Substitutions in a minibinder against a phage head closure protein

The target was a phage head closure protein from Bacillaceae.

Target sequence: MYEEFPHTITFQKFEQIPNGGGGFKKEWVDAITDCEAFVDSLTGKEYYQAQQLENPVEYNVYFPYREDVKNDMRIIWKDRNDRVLVIQSPPIDQGGQGEILCFKCRSGENIC

Starting binder sequence: HPMSARDEERARLEREAAYHRRQMEKYRDIMEANAEGSGEYLRAYRIMRGHVHAYVDALQQLEALN

All structures and binding effects described here were computed, not measured.

1. The first trial combined M31Q and E36K, and predicted binding was far weaker than for the starting design. In the binder's first helix, M31 had rested against target P6, while E36, in the following loop, had formed a salt bridge with target R80. Glutamine made the first site more polar, and lysine may have been repelled by the arginine. The variant could not be placed reliably on the target, however, so neither explanation could be checked. The starting design remained the current lead.

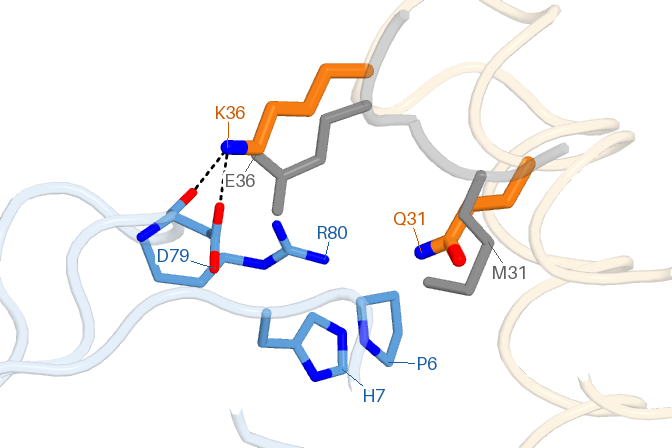
Binder substitutions M31Q and E36K near target P6, H7, D79 and R80, with old side chains in gray, new ones in orange and target residues in blue. Only one of the repeated predictions is pictured each time, with dashes for its possible hydrogen bonds; only those that persist from model to model count as bonds in the text.

2. E63G, near the end of the second helix, gave a better predicted binder and became the current lead. The glutamate had lain against target G95, whereas glycine only grazed G95 and Q97. Binder Y55 gained contact with target I100, and binder L59 with E99 and I100, although binder E32 lost its packing on target P6. Removing an acidic side chain may have let the helix settle closer to a target loop that carries its own negative charge.

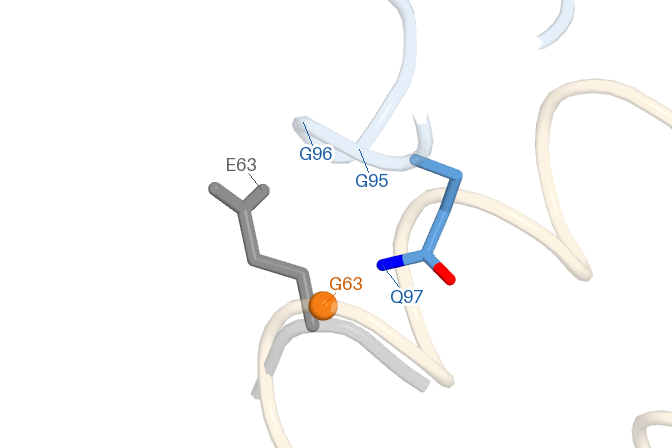
Binder E63G beside target G95, G96 and Q97.

3. Together, M48E and G63N produced a large predicted loss and were not kept. M48, in the binder's second helix, had packed against target P6 and F38. The variant adopted a different pose, with the new glutamate close to the like charge of target D40. Binder N63 formed hydrogen bonds with target E99, including its backbone, but these probably could not offset exchanging a hydrophobic contact for a repulsive one.

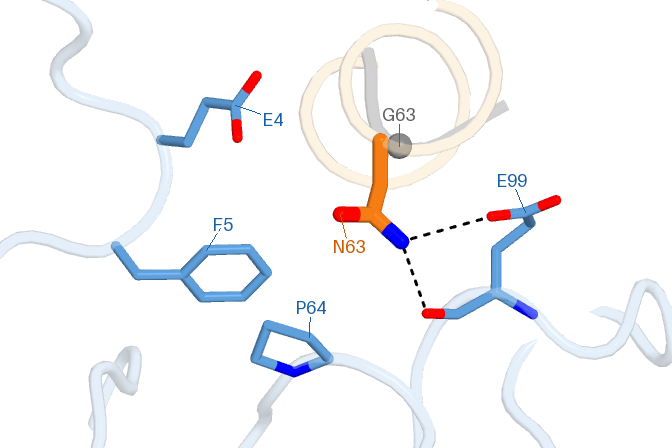
Binder G63N with target E4, F5, P64 and E99, the old binder laid onto the new pose.

4. M48R with N66A was predicted to be severely damaging, leaving the current lead unchanged. No dependable binding pose emerged. The binder's terminal N66 had only brushed target Q97, so the loss of methionine from target P6 and F38 was the likelier cause. Charges of both signs at position 48 had now accompanied large losses, suggesting a need for a nonpolar residue, though neither was tested alone.

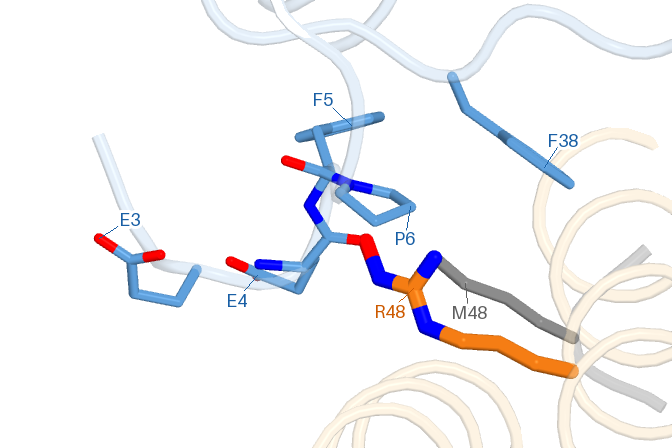
Binder M48R with target E3, E4, F5, P6 and F38.

5. The pair E36H and R49T made a poorer predicted binder and was set aside. Histidine gave up the salt bridge to target R80 and found no lasting partner. In the binder's second helix, R49 had bridged to target D40 and E46, whereas the short, neutral threonine kept only the contact with F38. Binder Y45 and M48 also came away from F38, although Y45 gained a hydrogen bond to target H7. Losing the arginine's reach and charge plausibly contributed.

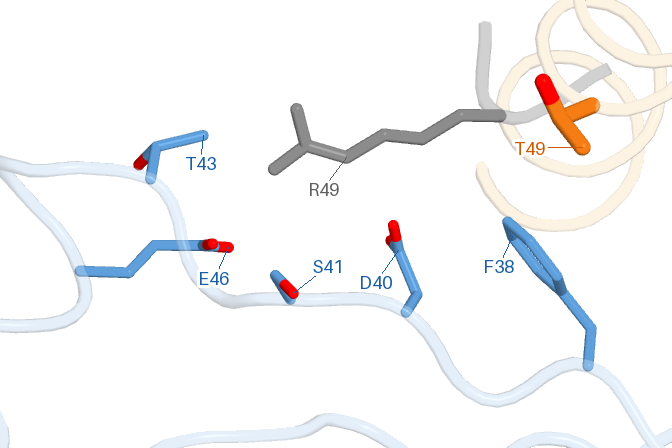
Binder R49T near target F38, D40 and E46.

6. R28M, in the first helix, was predicted to be tolerated, with no clear change, and the current lead stood. Methionine lay along target E4, F5 and P6 just as arginine had, while a few contacts shifted on the binder's second helix. This suggested that the position worked mainly through a long side chain covering the target's N-terminal segment, with little need for positive charge.

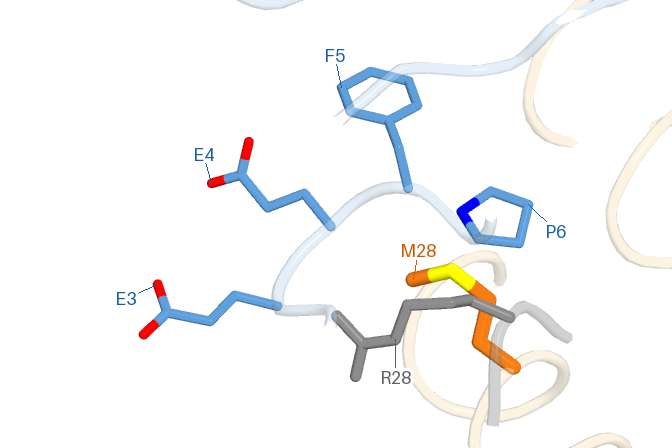
Binder R28M alongside target E3, E4, F5 and P6.

7. E25R and E36Q brought a large predicted gain, and both entered the current lead. In the binder's first helix, E25 had made no consistent contact, but arginine packed against target E4 and formed a salt bridge with it. Binder Q36 gave up the salt bridge to target R80 and only lightly touched D79 and R80. Reversing a negative charge beside the target's acidic N-terminal segment was the more evident explanation, although the trial did not separate the two substitutions.

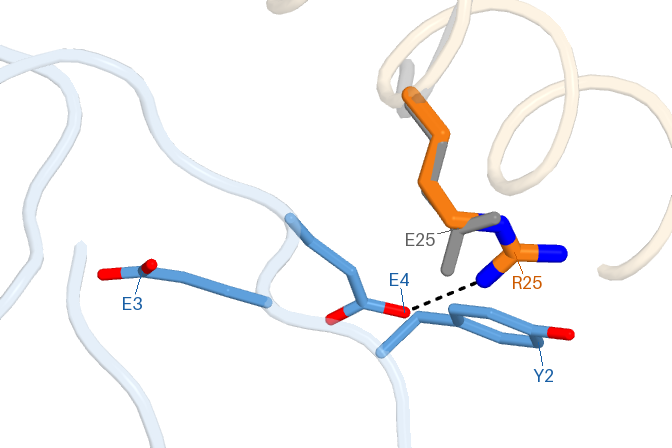
Binder E25R near target Y2, E3 and E4.

8. With L59Y and G63L, predicted binding was much weaker, and neither was retained. Binder L59 had fitted among target Q94, Q97, E99 and I100, with binder G63 skimming the same loop one helical turn later. The variant had no trustworthy pose, so its contacts were unknown. Both substitutions added bulk, which may have crowded the end of the second helix away from the target.

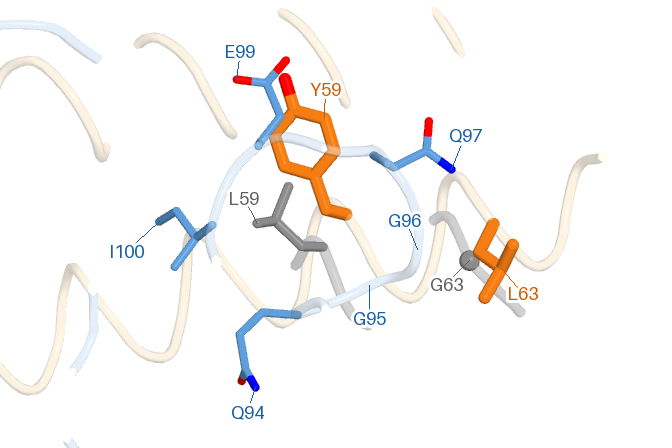
Binder L59Y and G63L beside target Q94, G95, Q97, E99 and I100.

9. Q36P plus Y45L was predicted to weaken binding and was dropped. Y45, in the binder's second helix, had packed against target H7 and F38 and made a hydrogen bond to the backbone of V39. Leucine, lacking both ring and hydroxyl, touched only F38. Proline lost the faint contacts with target D79 and R80 and may also have constrained the binder's loop, so either substitution could have been responsible.

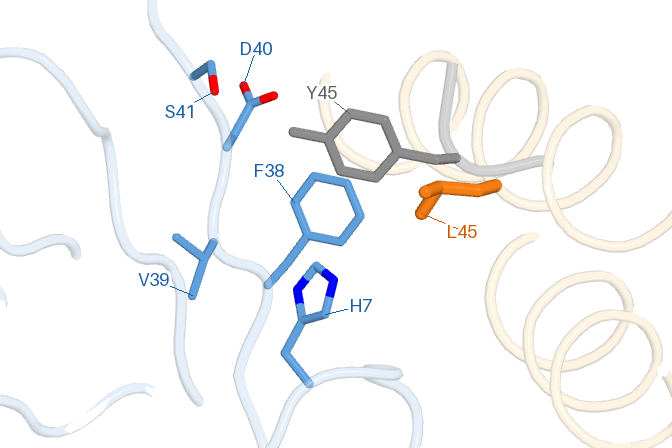
Binder Y45L with target H7, F38 and V39.

10. Combining R28F and Y45H gave a far poorer predicted binder than the current lead, which stayed in place. Phenylalanine still met target F5 and P6 but lost the arginine's contacts with E3 and E4, while histidine scarcely reached target F38. Binder R25 also lost its salt bridge to target E4, and binder M48 its contact with F5. Loosening both helices at once may explain the size of the loss.

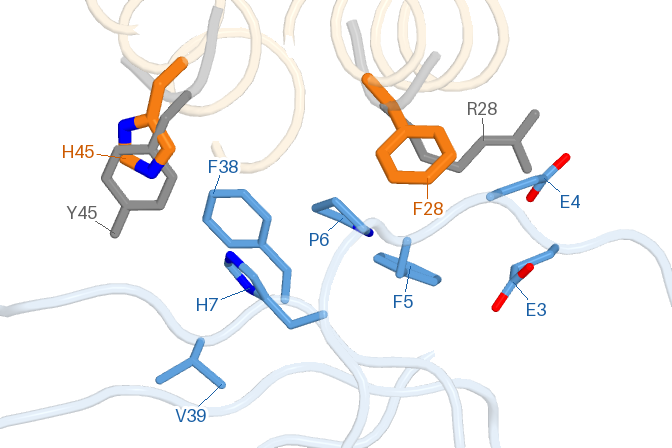
Binder R28F and Y45H with target E3, E4, F5, P6, H7 and F38.

11. E32R and Y55L were predicted to strengthen binding, and this variant became the current lead. In the binder's first helix, E32 had hardly touched target F5 and P6. Arginine formed a salt bridge with target E3 and a hydrogen bond to the backbone of F5. In the second helix, leucine kept the tyrosine's contact with target I100 using less bulk, and binder M48 lost its contact with F5. Better charge matching, an easier fit at position 55, or both could have produced the gain.

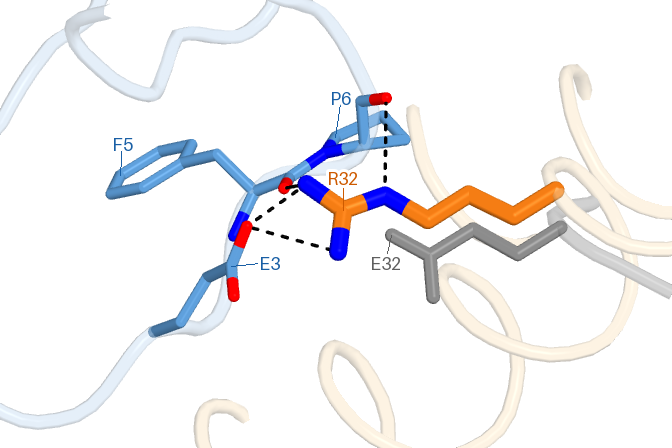
Binder E32R beside target E3, F5 and P6.

12. R49Y with V52T led to a large predicted loss and was not carried forward. Tyrosine still lay against target F38 and D40 but could not replace the arginine's salt bridges to D40 and E46. Threonine kept the valine's contacts with target F38 and Y62, while bringing a hydroxyl to those aromatic rings. Because the packing partners were unchanged, lost charge pairing and added polarity were the likely costs, in unknown proportion.

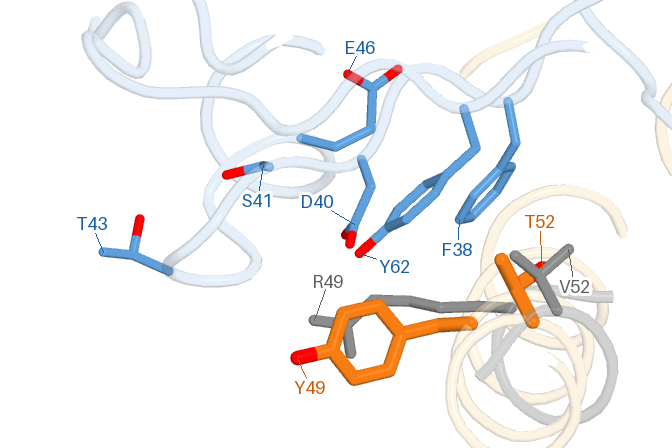
Binder R49Y and V52T near target F38, D40, E46 and Y62.

13. R21K and Y45N left predicted binding about the same and were not adopted. In the binder's first helix, lysine preserved the salt bridge to target E99 but not the one to E4. Asparagine exchanged the tyrosine's contacts for a hydrogen bond to target H7, while binder Y41 lost its own bond to that residue. An aromatic ring at position 45 thus appeared dispensable, which cautioned against blaming trials 9 and 10 simply on losing tyrosine.

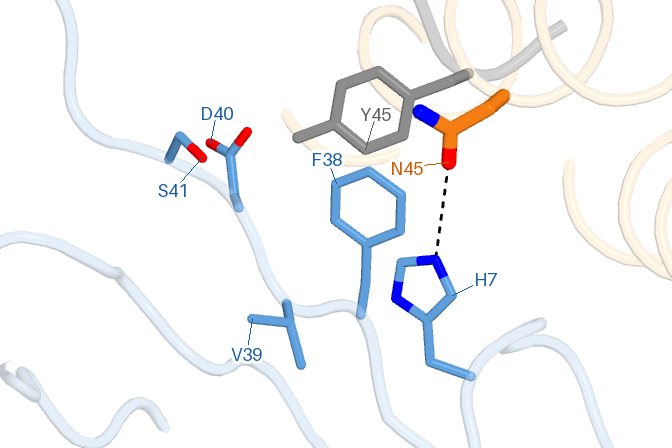
Binder Y45N with target H7, F38 and V39.

14. R32N was predicted to be tolerated, with binding about level, so the current lead kept its arginine. Asparagine lost both the salt bridge to target E3 and the hydrogen bond to the F5 backbone, making only glancing contact with P6. Those bonds apparently added little. The gain in trial 11 may instead have come from removing the glutamate or from Y55L.

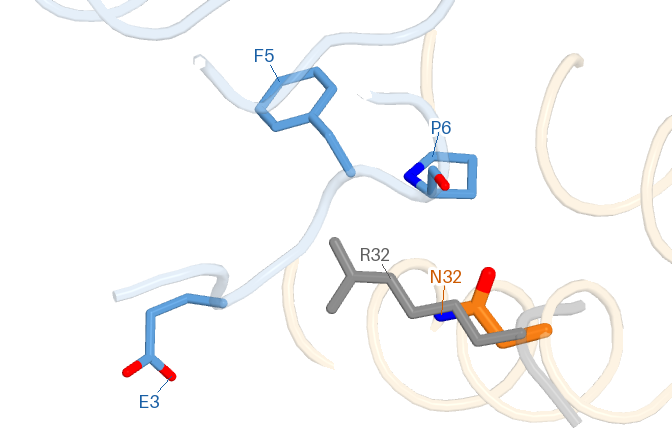
Binder R32N beside target E3, F5 and P6.

15. R32F made no appreciable difference to predicted binding and was not taken up. Phenylalanine rested on target P6 in place of the arginine's polar contacts, and binder Y41 lost its hydrogen bond to target H7. With basic, neutral polar and aromatic residues faring alike, binder position 32 appeared permissive.

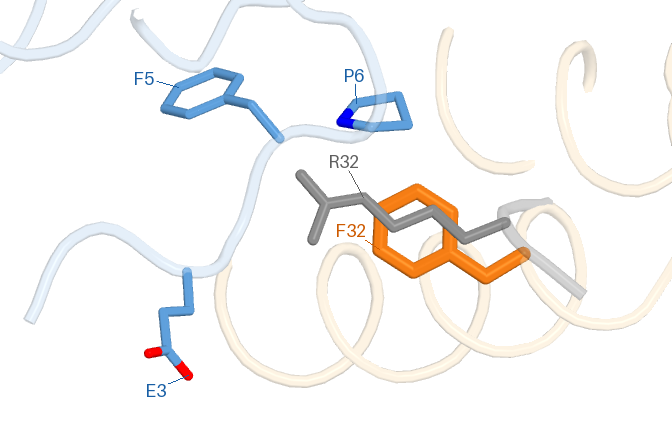
Binder R32F beside target E3, F5 and P6.

16. M31L gave a comparable predicted binder, and the current lead was unchanged. Leucine sat against target P6 as methionine had, suggesting that either nonpolar side chain could cover the proline ring. This was consistent with a cost for the polar glutamine in trial 1, without establishing one.

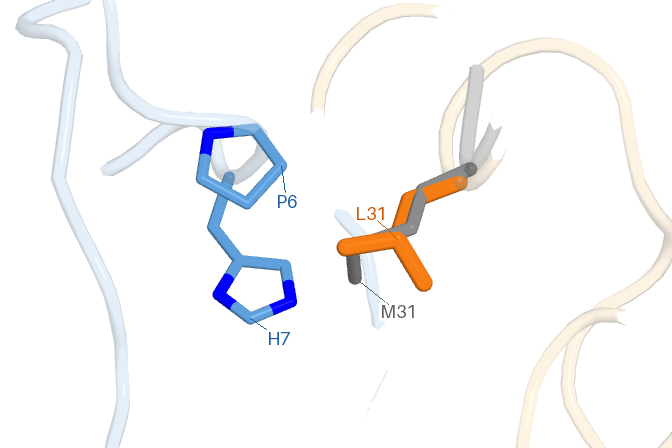
Binder M31L near target P6 and H7.

The best design overall came from trial 11 and carried E25R, E32R, E36Q, Y55L and E63G. Its predicted binding was far stronger than that of the starting design, and its interface was modelled with confidence.

Final binder sequence: HPMSARDEERARLEREAAYHRRQMRKYRDIMRANAQGSGEYLRAYRIMRGHVHALVDALQQLGALN

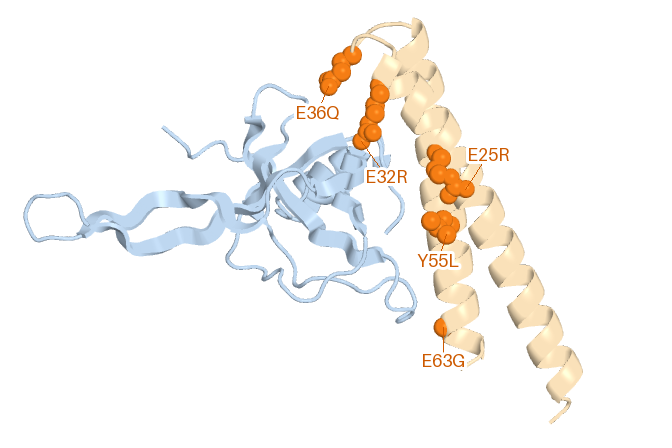
The final complex, with the target in pale blue, the binder in pale orange and side chains that differ from the start as orange spheres.

The predictions favored a first helix that met the target's N-terminal segment with positive charge and nonpolar packing. Binder R21 and R25 paired with target E4, and R21 also reached E99, a role lysine could fill. Binder M24, R28 and M31 covered target F5 and P6, with methionine acceptable at 28 and leucine at 31. Position 32 accepted varied side chains, and the better predicted binders had shed the glutamates at 25, 32 and loop position 36.

On the second helix, the predictions favored nonpolar M48 and V52 against target P6, F38 and Y62, beside a long, basic R49 that reached target D40 and E46. Binder position 45 worked with tyrosine or asparagine, each making a hydrogen bond. Farther along, leucines at 55 and 59 and glycine at 63 suited the target's Q94 to I100 stretch. The changes to avoid were charge at binder position 48, loss of charge at 49, polarity at 52 and extra bulk at 59 and 63, although each of these cautions rested on paired substitutions.